The target is a twin-arginine translocation signal domain-containing protein from Actinomadura, and the sequence used here may represent only one domain of it.

Target sequence: MKRRRFLTASAIAGGATLMGGQSDAPEEELFSSIAGGDMMPLSRVQTSHRIDLTISALTEKDRPSLLRLARWAQDADTAVARVNATGIIAKTHTDLVERVPVILAHDREARELYVSAVLARVGDDTDALASEVCNPRDAGARWCAARMLAQRGGRRADAAMLRALRVEPVRENVRAYALLLNGDDPCT

The site comprises a helical region near the target's C-terminus, where aliphatic side chains lie among charged and polar ones, together with its basic N-terminal loop. The binder is a helical minibinder of 67 residues.

Starting design: MNRDQFLRALYERYAEAYDRAAETGSPEDFAAYEEADALFDELLEVVSEASGIDPETLYDMLEEELG

This is the structural model for those sequences.
Amino acid sequence: MKRRRFLTASAIAGGATLMGGQSDAPEEELFSSIAGGDMMPLSRVQTSHRIDLTISALTEKDRPSLLRLARWAQDADTAVARVNATGIIAKTHTDLVERVPVILAHDREARELYVSAVLARVGDDTDALASEVCNPRDAGARWCAARMLAQRGGRRADAAMLRALRVEPVRENVRAYALLLNGDDPCT
Amino acid sequence: MNRDQFLRALYERYAEAYDRAAETGSPEDFAAYEEADALFDELLEVVSEASGIDPETLYDMLEEELG
């Protein structure tokens, strides 16, 4: 029996997210750091414990802050601000993480900064990239590692990409990995 | 890279989402299944274009092997 013909029900996901205003000193500190032009979330093995706690606490109930990050990732005046916002979104467990591969595919300046930060942290060795493409904390780092593995090629890189494809939680990353394995470039 | 191996990986992702939605019936699992199905269909078209094998034939081959 073929699965497609058997399952035809569609799910209903009705609901409105209410926007709530809240004064939060840690949130404003986060956005000030983004605007300050430091590549805080991408270039270090560790970030400030306080900022890491702020990022890890972001959930769907923090929708206004998440939407602000998404606007900065797309529209901030500097590539550093865009890549910082993108890197923060990449560490969340929200649906906005799906924007990260799309941003990296289309924003060459932010992409180059993201790639540079990943390379500075892990290097470009195939084994290091194979570990990074499965990094559970950063969807953007996984995207960058996948593209670098595809550029290197070879049996070990292909095997790493296949393992990543099977377990990748971000749908837009799965699309990117499949394109790369098919010999295409998601940046087009 | 062997195209068959990456197609099997795509099918397994789709099949897991389908089986979970069928088992639980929850709205969340149906939404995940719909997303997995749409992605699988898109990527089958990409492989179909590259291989010259139509998407329905690719799917039938995968279902026969792994289903």
């Amino acid at each position: 029996m073929k699965r497609r013909r058997f399952l035809t029900a569609s799910a209903i996901a009705g609901g409105a997210t209410l926007m709530g205003g809240q004064s939060d000193a840690p949130e404003e500190e986060l956005f000030s750091s983004i605007a300050g032009g430091d590549m805080m979330p991408l270039s270090r093995v560790q970030t400030s414990h306080r900022i890491d706690l702020t990022i890890s606490a972001l959930t769907e109930k923090d929708r206004p802050s998440l939407l602000r990050l998404a606007r900065w990732a797309q529209d901030a005046d500097t590539a550093v601000a865009r890549v910082n916002a993108t890197g923060i979104i990449a560490k969340t467990h929200t649906d906005l993480v799906e924007r990260v591969p799309v941003i990296l595919a289309h924003d060459r300046e932010a992409r180059e900064l993201y790639v540079s930060a990943v390379l500075a942290r892990v290097g470009d060795d195939t084994d290091a990239l194979a570990s990074e493409v499965c990094n559970p904390r950063d969807a953007g780092a996984r995207w960058c590692a996948a593209r670098m593995l595809a550029q290197r090629g070879g049996r070990r890189a292909d095997a790493a990409m296949l393992r990543a494809l099977r377990v990748e939680p971000v749908r837009e990353n799965v699309r990117a990995y499949a394109l790369l394995l098919n010999g295409d470039d998601p940046c087009t | 890279m062997n195209r068959d191996q990456f197609l099997r990986a795509l099918y397994e992702r789709y099949a897991e989402a389908y089986d979970r939605a069928a088992e639980t019936g929850s709205p969340e699992d149906f939404a995940a299944y719909e997303e997995a199905d749409a992605l699988f269909d898109e990527l089958l078209e990409v492989v179909s274009e590259a291989s010259g094998i139509d998407p329905e034939t690719l799917y039938d081959m995968l279902e026969e092997e792994l289903g």

All structures and binding outcomes described here are computed predictions, and none has been measured. Each variant is made from the best design so far and compared with it. Residues belong to the binder unless identified as the target's.

## Variant 1: M1→F and L10→A

M1→F places an aromatic ring at the N-terminus, and L10→A shortens a side chain in helix 1. Neither original residue has assignable contacts, because the starting design cannot be placed reliably on the target. The pair probably impairs binding. The variant's placement is also uncertain, leaving no structural explanation, and the starting design is kept.

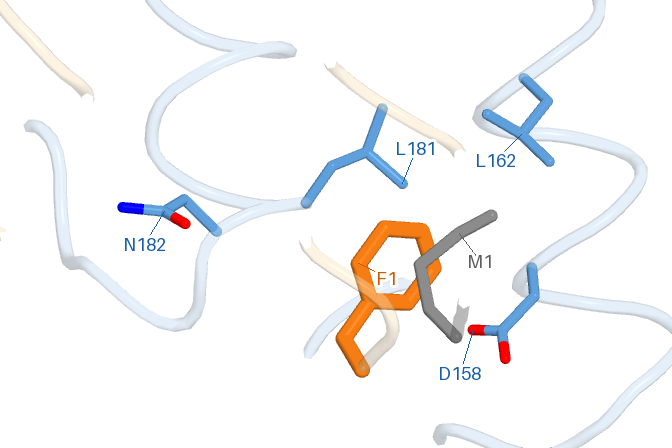
M1→F with target D158, L162, L181 and N182, showing the old side chain in gray, the new one in orange and target residues in blue. Only one of the repeated predictions is pictured each time, with dashes for its possible hydrogen bonds; the text follows the consensus of the predictions, so the two can differ.

## Variant 2: A50→S

A50→S adds a hydroxyl to a helix 2 alanine whose contacts are undefined. For this variant, the predicted affinity improves greatly. The binder now adopts a defined pose in which S50 hydrogen-bonds to target N182, suggesting that a small polar partner for this amide helps locate the helix. The substitution is carried forward.

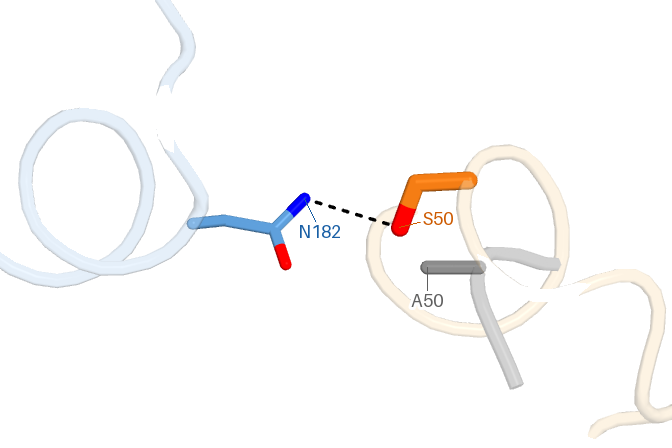
A50→S beside target N182.

## Variant 3: A15→W and D37→Y

A15→W enlarges a helix 1 residue with no persistent target contact, while D37→Y replaces a helix 2 aspartate that grazes target K2. Predicted binding is sharply reduced, and both are discarded. No reliable pose remains. The rings may crowd the target's N-terminal loop, although their effects cannot be separated.

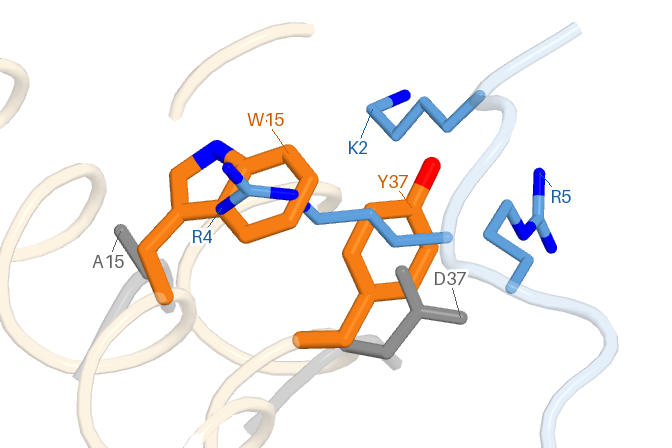
A15→W and D37→Y overlaid on the earlier pose, with target K2, R4 and R5.

## Variant 4: E56→D

E56→D shortens an acidic side chain in helix 3 that brushes target M1. The binder bearing it is predicted to perform about as well as the best design so far, which is retained. D56 makes no lasting contact, so the original one probably contributes little.

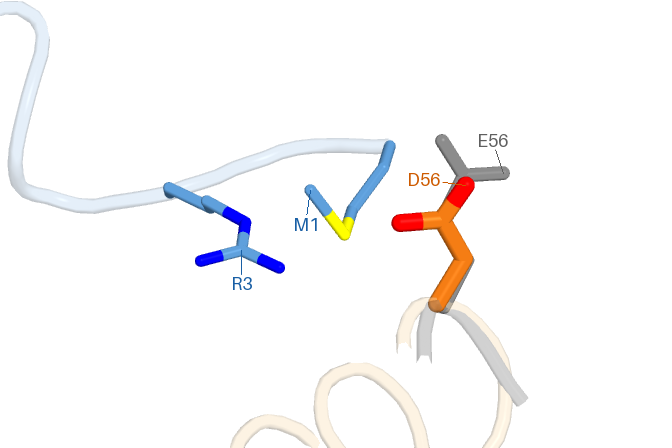
E56→D with target M1 and R3.

## Variant 5: L10→I and F40→K

L10→I reshapes the leucine resting on target L165, and F40→K introduces a charge at a helix 2 position without stable target contacts. Carrying both, the binder is expected to bind far worse than the best design so far. Its pose becomes uncertain, and the pair is dropped. Isoleucine's branching may fit poorly, or losing F40 may disturb the binder's own packing.

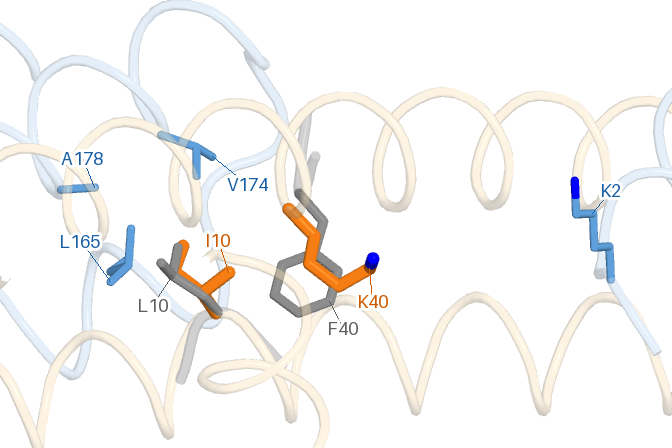
L10→I and F40→K with target K2, L165, V174 and A178.

## Variant 6: L10→K

L10→K alone replaces the same leucine against target L165. The binder is predicted to underperform the best design so far by a wide margin. It has no dependable pose, plausibly because burying a charge against a nonpolar patch is costly. L10 stays.

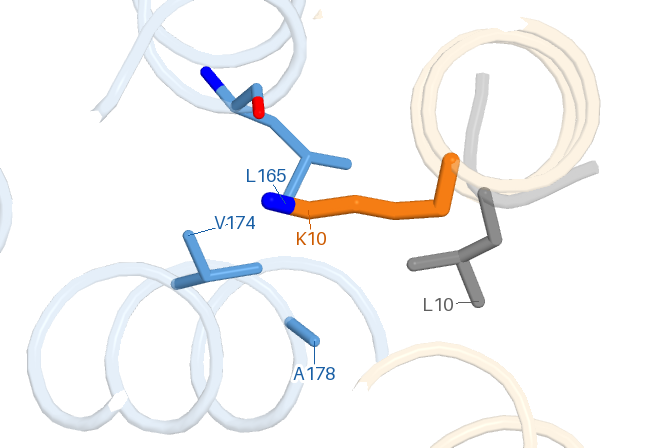
L10→K overlaid on the earlier pose, with target L165, V174 and A178.

## Variant 7: F6→Y and L39→V

F6→Y adds a hydroxyl to the helix 1 ring contacting target L165, A178, L181 and N182. L39→V shortens a helix 2 residue lying against target R171, V174 and R175. Together they probably impair binding severely, and neither is kept. The binder can no longer be placed with confidence, which could reflect a buried hydroxyl, a gap left by valine, or both.

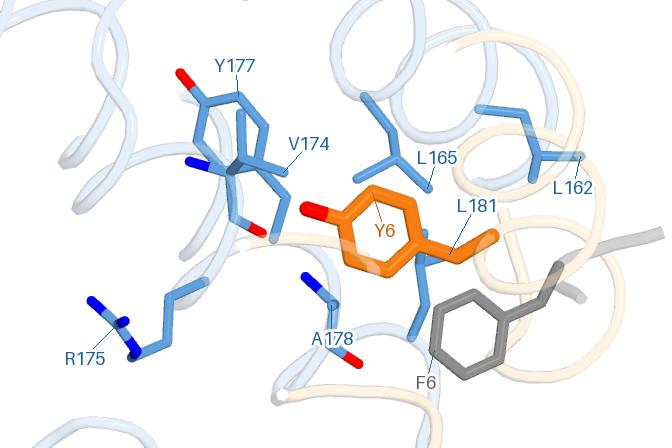
F6→Y overlaid on the earlier pose, with target residues including L165, A178 and L181.

## Variant 8: A9→W and V46→Y

A9→W enlarges the helix 1 residue touching target L165 and R166, and V46→Y enlarges the helix 2 residue touching target L179. For this variant, the computed affinity declines steeply. No clear pose emerges, perhaps because one or both rings lack room, and the pair is discarded.

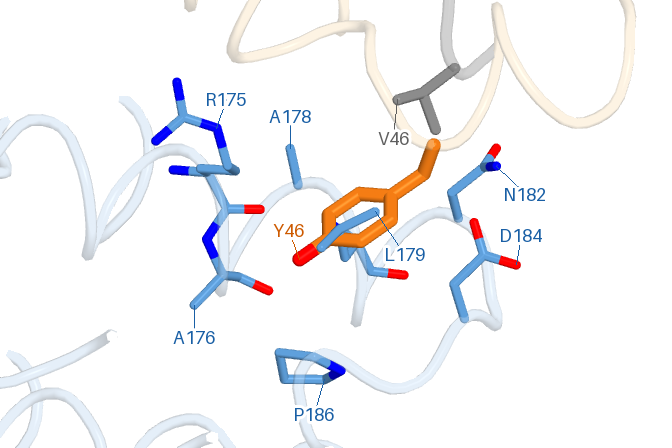
V46→Y overlaid on the earlier pose, with target residues including R175, L179 and N182.

## Variant 9: A9→V and E35→M

A9→V adds modest bulk against target L165 and R166, while E35→M replaces a helix 2 glutamate that scarcely reaches target R171. Predicted binding is greatly improved, and both are carried forward.

V9 retains alanine's partners, and M35 now lies against target R171. Valine may fill its space more completely, and methionine may suit the aliphatic stem of arginine, but neither can be credited alone. The gain comes despite lost packing of M1 with target L181 and of R13 with target R166 and V174.

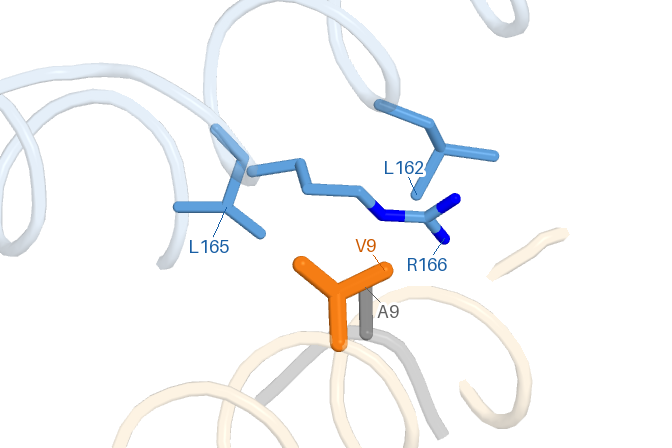
A9→V with target L162, L165 and R166.

## Variant 10: F6→D and V9→I

F6→D replaces the ring now contacting target A178, L181 and N182, and V9→I extends the residue against target L165 and R166. The binder bearing both is predicted to fall far short of the best design so far, and is set aside. Its pose is unresolved. A carboxylate in a largely hydrophobic site is a likely cause, though isoleucine may contribute.

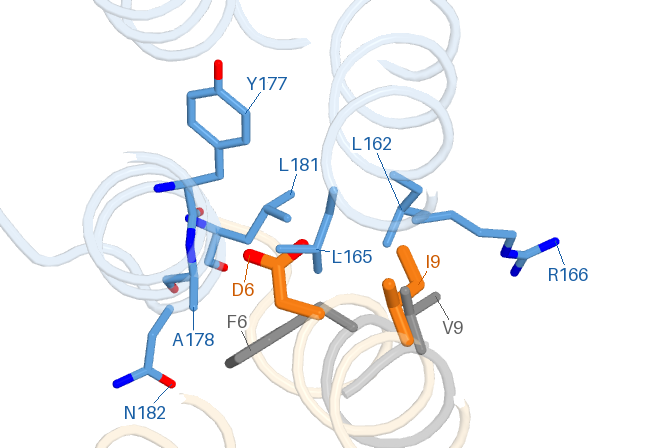
F6→D and V9→I overlaid on the earlier pose, with target residues including L165, R166, A178 and L181.

## Variant 11: N2→S and F6→W

N2→S shortens a helix 1 residue that touches and hydrogen-bonds to target D158. F6→W enlarges the ring against target A178, L181 and N182. Carrying both, the binder is expected to bind much worse than the best design so far, so neither is kept.

W6 retains the same partners, but S2 disengages and Q5 leaves target L162, while R13 gains packing with target R166. The lost hydrogen bond, or displacement of helix 1 by the indole, may be responsible.

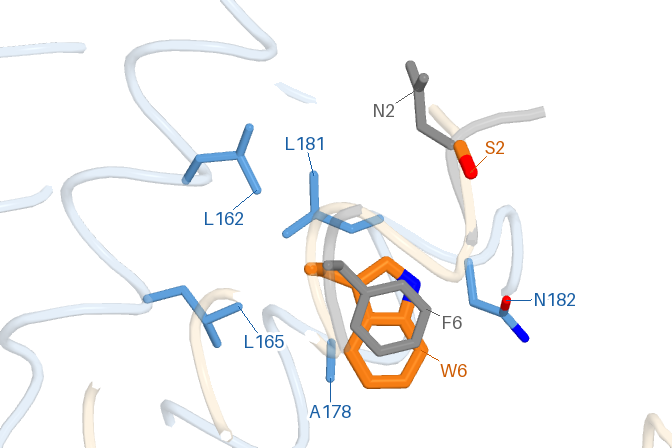
N2→S and F6→W with target L162, L165, A178, L181 and N182, the earlier binder overlaid on the new pose.

## Variant 12: V46→I and S50→Y

V46→I extends the residue on target L179, and S50→Y replaces a serine that, at this stage, only lightly contacts target N182. In the prediction, the binder greatly underperforms the best design so far, and the pair is dropped.

I46 still meets target L179, Y50 rests on target N182 and D184 with a hydrogen bond to the latter, and R13 gains packing with target R166. However, L39 loses target R175, suggesting that the added bulk unseats part of helix 2.

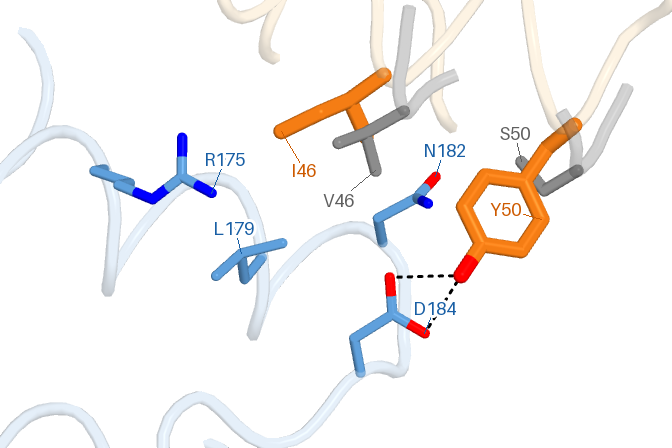
V46→I and S50→Y with target R175, L179, N182 and D184.

## Variant 13: N2→Y and F6→W

N2→Y replaces the hydrogen-bond partner of target D158, and F6→W again enlarges the ring on target A178, L181 and N182. The combination probably impairs binding and is not retained.

Y2 lies against target D158 and L162 without the hydrogen bond, and W6 keeps the ring's partners. R13, Y14 and Y59 gain packing with target R166, R3 and K2, respectively. These additions apparently fail to offset the missing bond or a poorer fit of tryptophan.

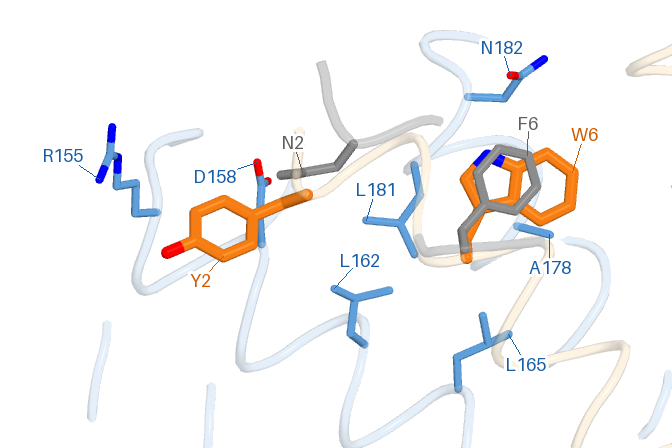
N2→Y and F6→W with target residues including D158, L162 and L181, the earlier binder overlaid on the new pose.

## Variant 14: F6→I

F6→I exchanges the ring on target A178, L181 and N182 for a branched aliphatic group. For this variant, the predicted affinity holds roughly steady, and F6 is kept. I6 reaches the same residues, while R13 gains packing with target V174 and L39 loses target R171. The position thus seems to need a suitably sized hydrophobe, which need not be aromatic.

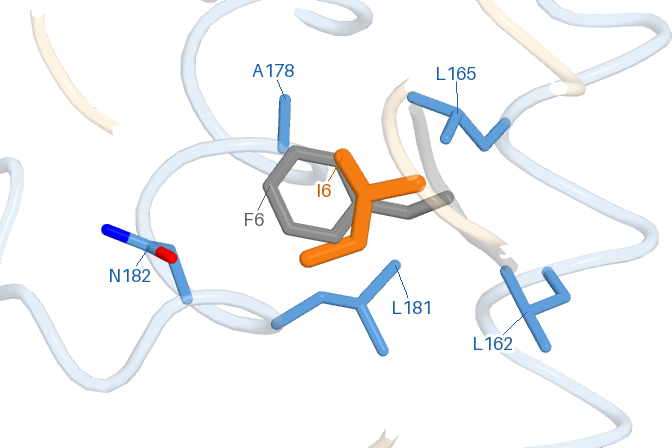
F6→I with target L162, L165, A178, L181 and N182.

## Variant 15: A21→K and Y33→S

A21→K in helix 1 and Y33→S in helix 2 alter residues with no sustained target contact. Predicted binding is improved, and both are carried forward.

Neither new residue engages the target. Elsewhere, A15 meets target R3, L43 meets target R175, and Y59 hydrogen-bonds to the backbone of target R3. An indirect adjustment of the helices is possible, but the contacts do not show how it would arise.

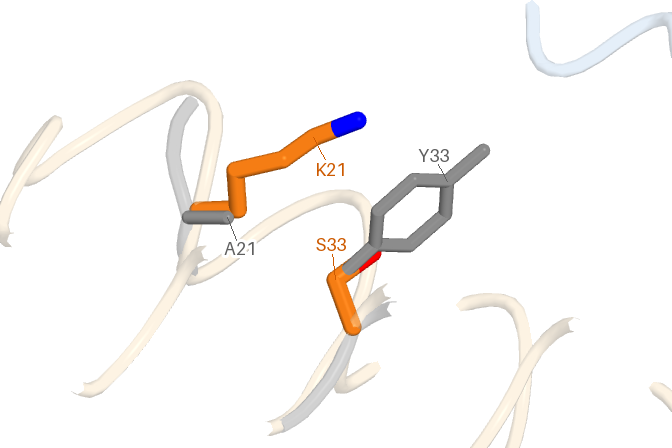
A21→K and Y33→S, the earlier binder overlaid on the new pose, with no target residue near enough to draw.

## Variant 16: R3→T and E63→W

R3→T shortens a helix 1 arginine that skims target L181 and N182. E63→W replaces a helix 3 glutamate hydrogen-bonded to the backbone of target R3. The binder bearing both is predicted to underperform the best design so far, and is discarded.

T3 grazes target N182, W63 finds no stable partner, and the pose shifts. M1 gains target D158, but Y11, A15 and Y18 all lose contacts with target R3, suggesting that E63 helps hold the target's loop in place.

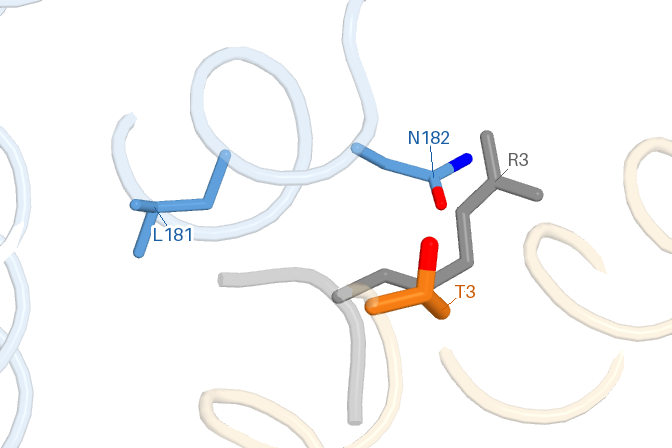
R3→T with target L181 and N182.

## Variant 17: F6→W and Y18→F

F6→W enlarges the ring on target A178, L181 and N182, while Y18→F removes the hydroxyl from a helix 1 residue lying against target R3. Carrying both, the binder is expected to bind far worse than the best design so far, and neither is adopted.

W6 keeps its partners and R13 gains packing with target R166, but F18 disengages, V46 leaves target L179, and S50 loses its hydrogen bond to target N182. Tryptophan may push helix 2 away, although its effect is not isolated.

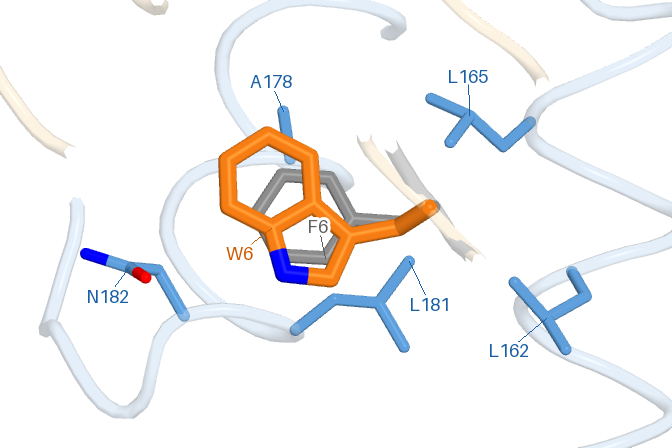
F6→W with target L162, L165, A178, L181 and N182.

## The final design and the target's preferences

The best design overall is variant 15, which carries A9→V, A21→K, Y33→S, E35→M and A50→S. It has a confidently modelled interface and is predicted to bind far better than the starting design.

Final design: MNRDQFLRVLYERYAEAYDRKAETGSPEDFAASEMADALFDELLEVVSESSGIDPETLYDMLEEELG

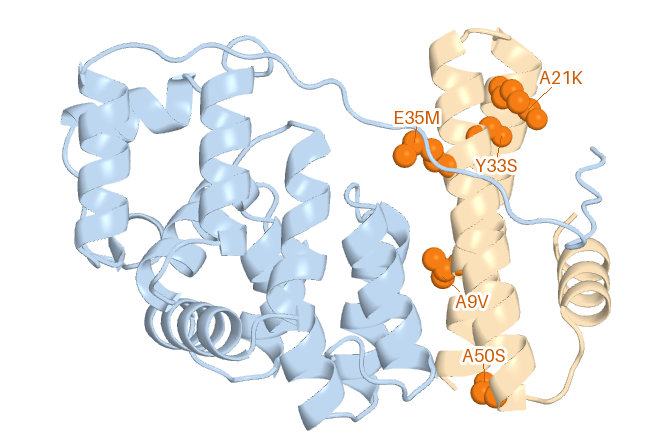
The final complex, with the target in pale blue, the binder in pale orange and side chains that differ from the start as orange spheres.

The predictions favor moderately sized hydrophobic side chains against the target's helices: phenylalanine or isoleucine at position 6 against target A178 and L181, V9 and L10 against target L165, M35 and L39 along target R171, and L43 and V46 against target A178 and L179, respectively. Polar residues border this face. Serine at position 50, paired with target N182, gives the only gain traceable to a single substitution, while E12 and E42 form modelled salt bridges with target R166 and R175.

The favored design also holds the target's basic loop, surrounding target R3 with Y11, Y14, A15, Y18 and an acidic D19, and bonding to its backbone through Y14, Y59 and E63. Many of these positions are not varied, so their roles rest on the model alone.

The predictions disfavor lysine at position 10 and, on the evidence of paired substitutions, polar or larger side chains at position 6, bulky aromatics at positions 9, 46 and 50, and changes that loosen the hold on target R3. They appear to reward a close fit across the interface more than additional contacts in themselves.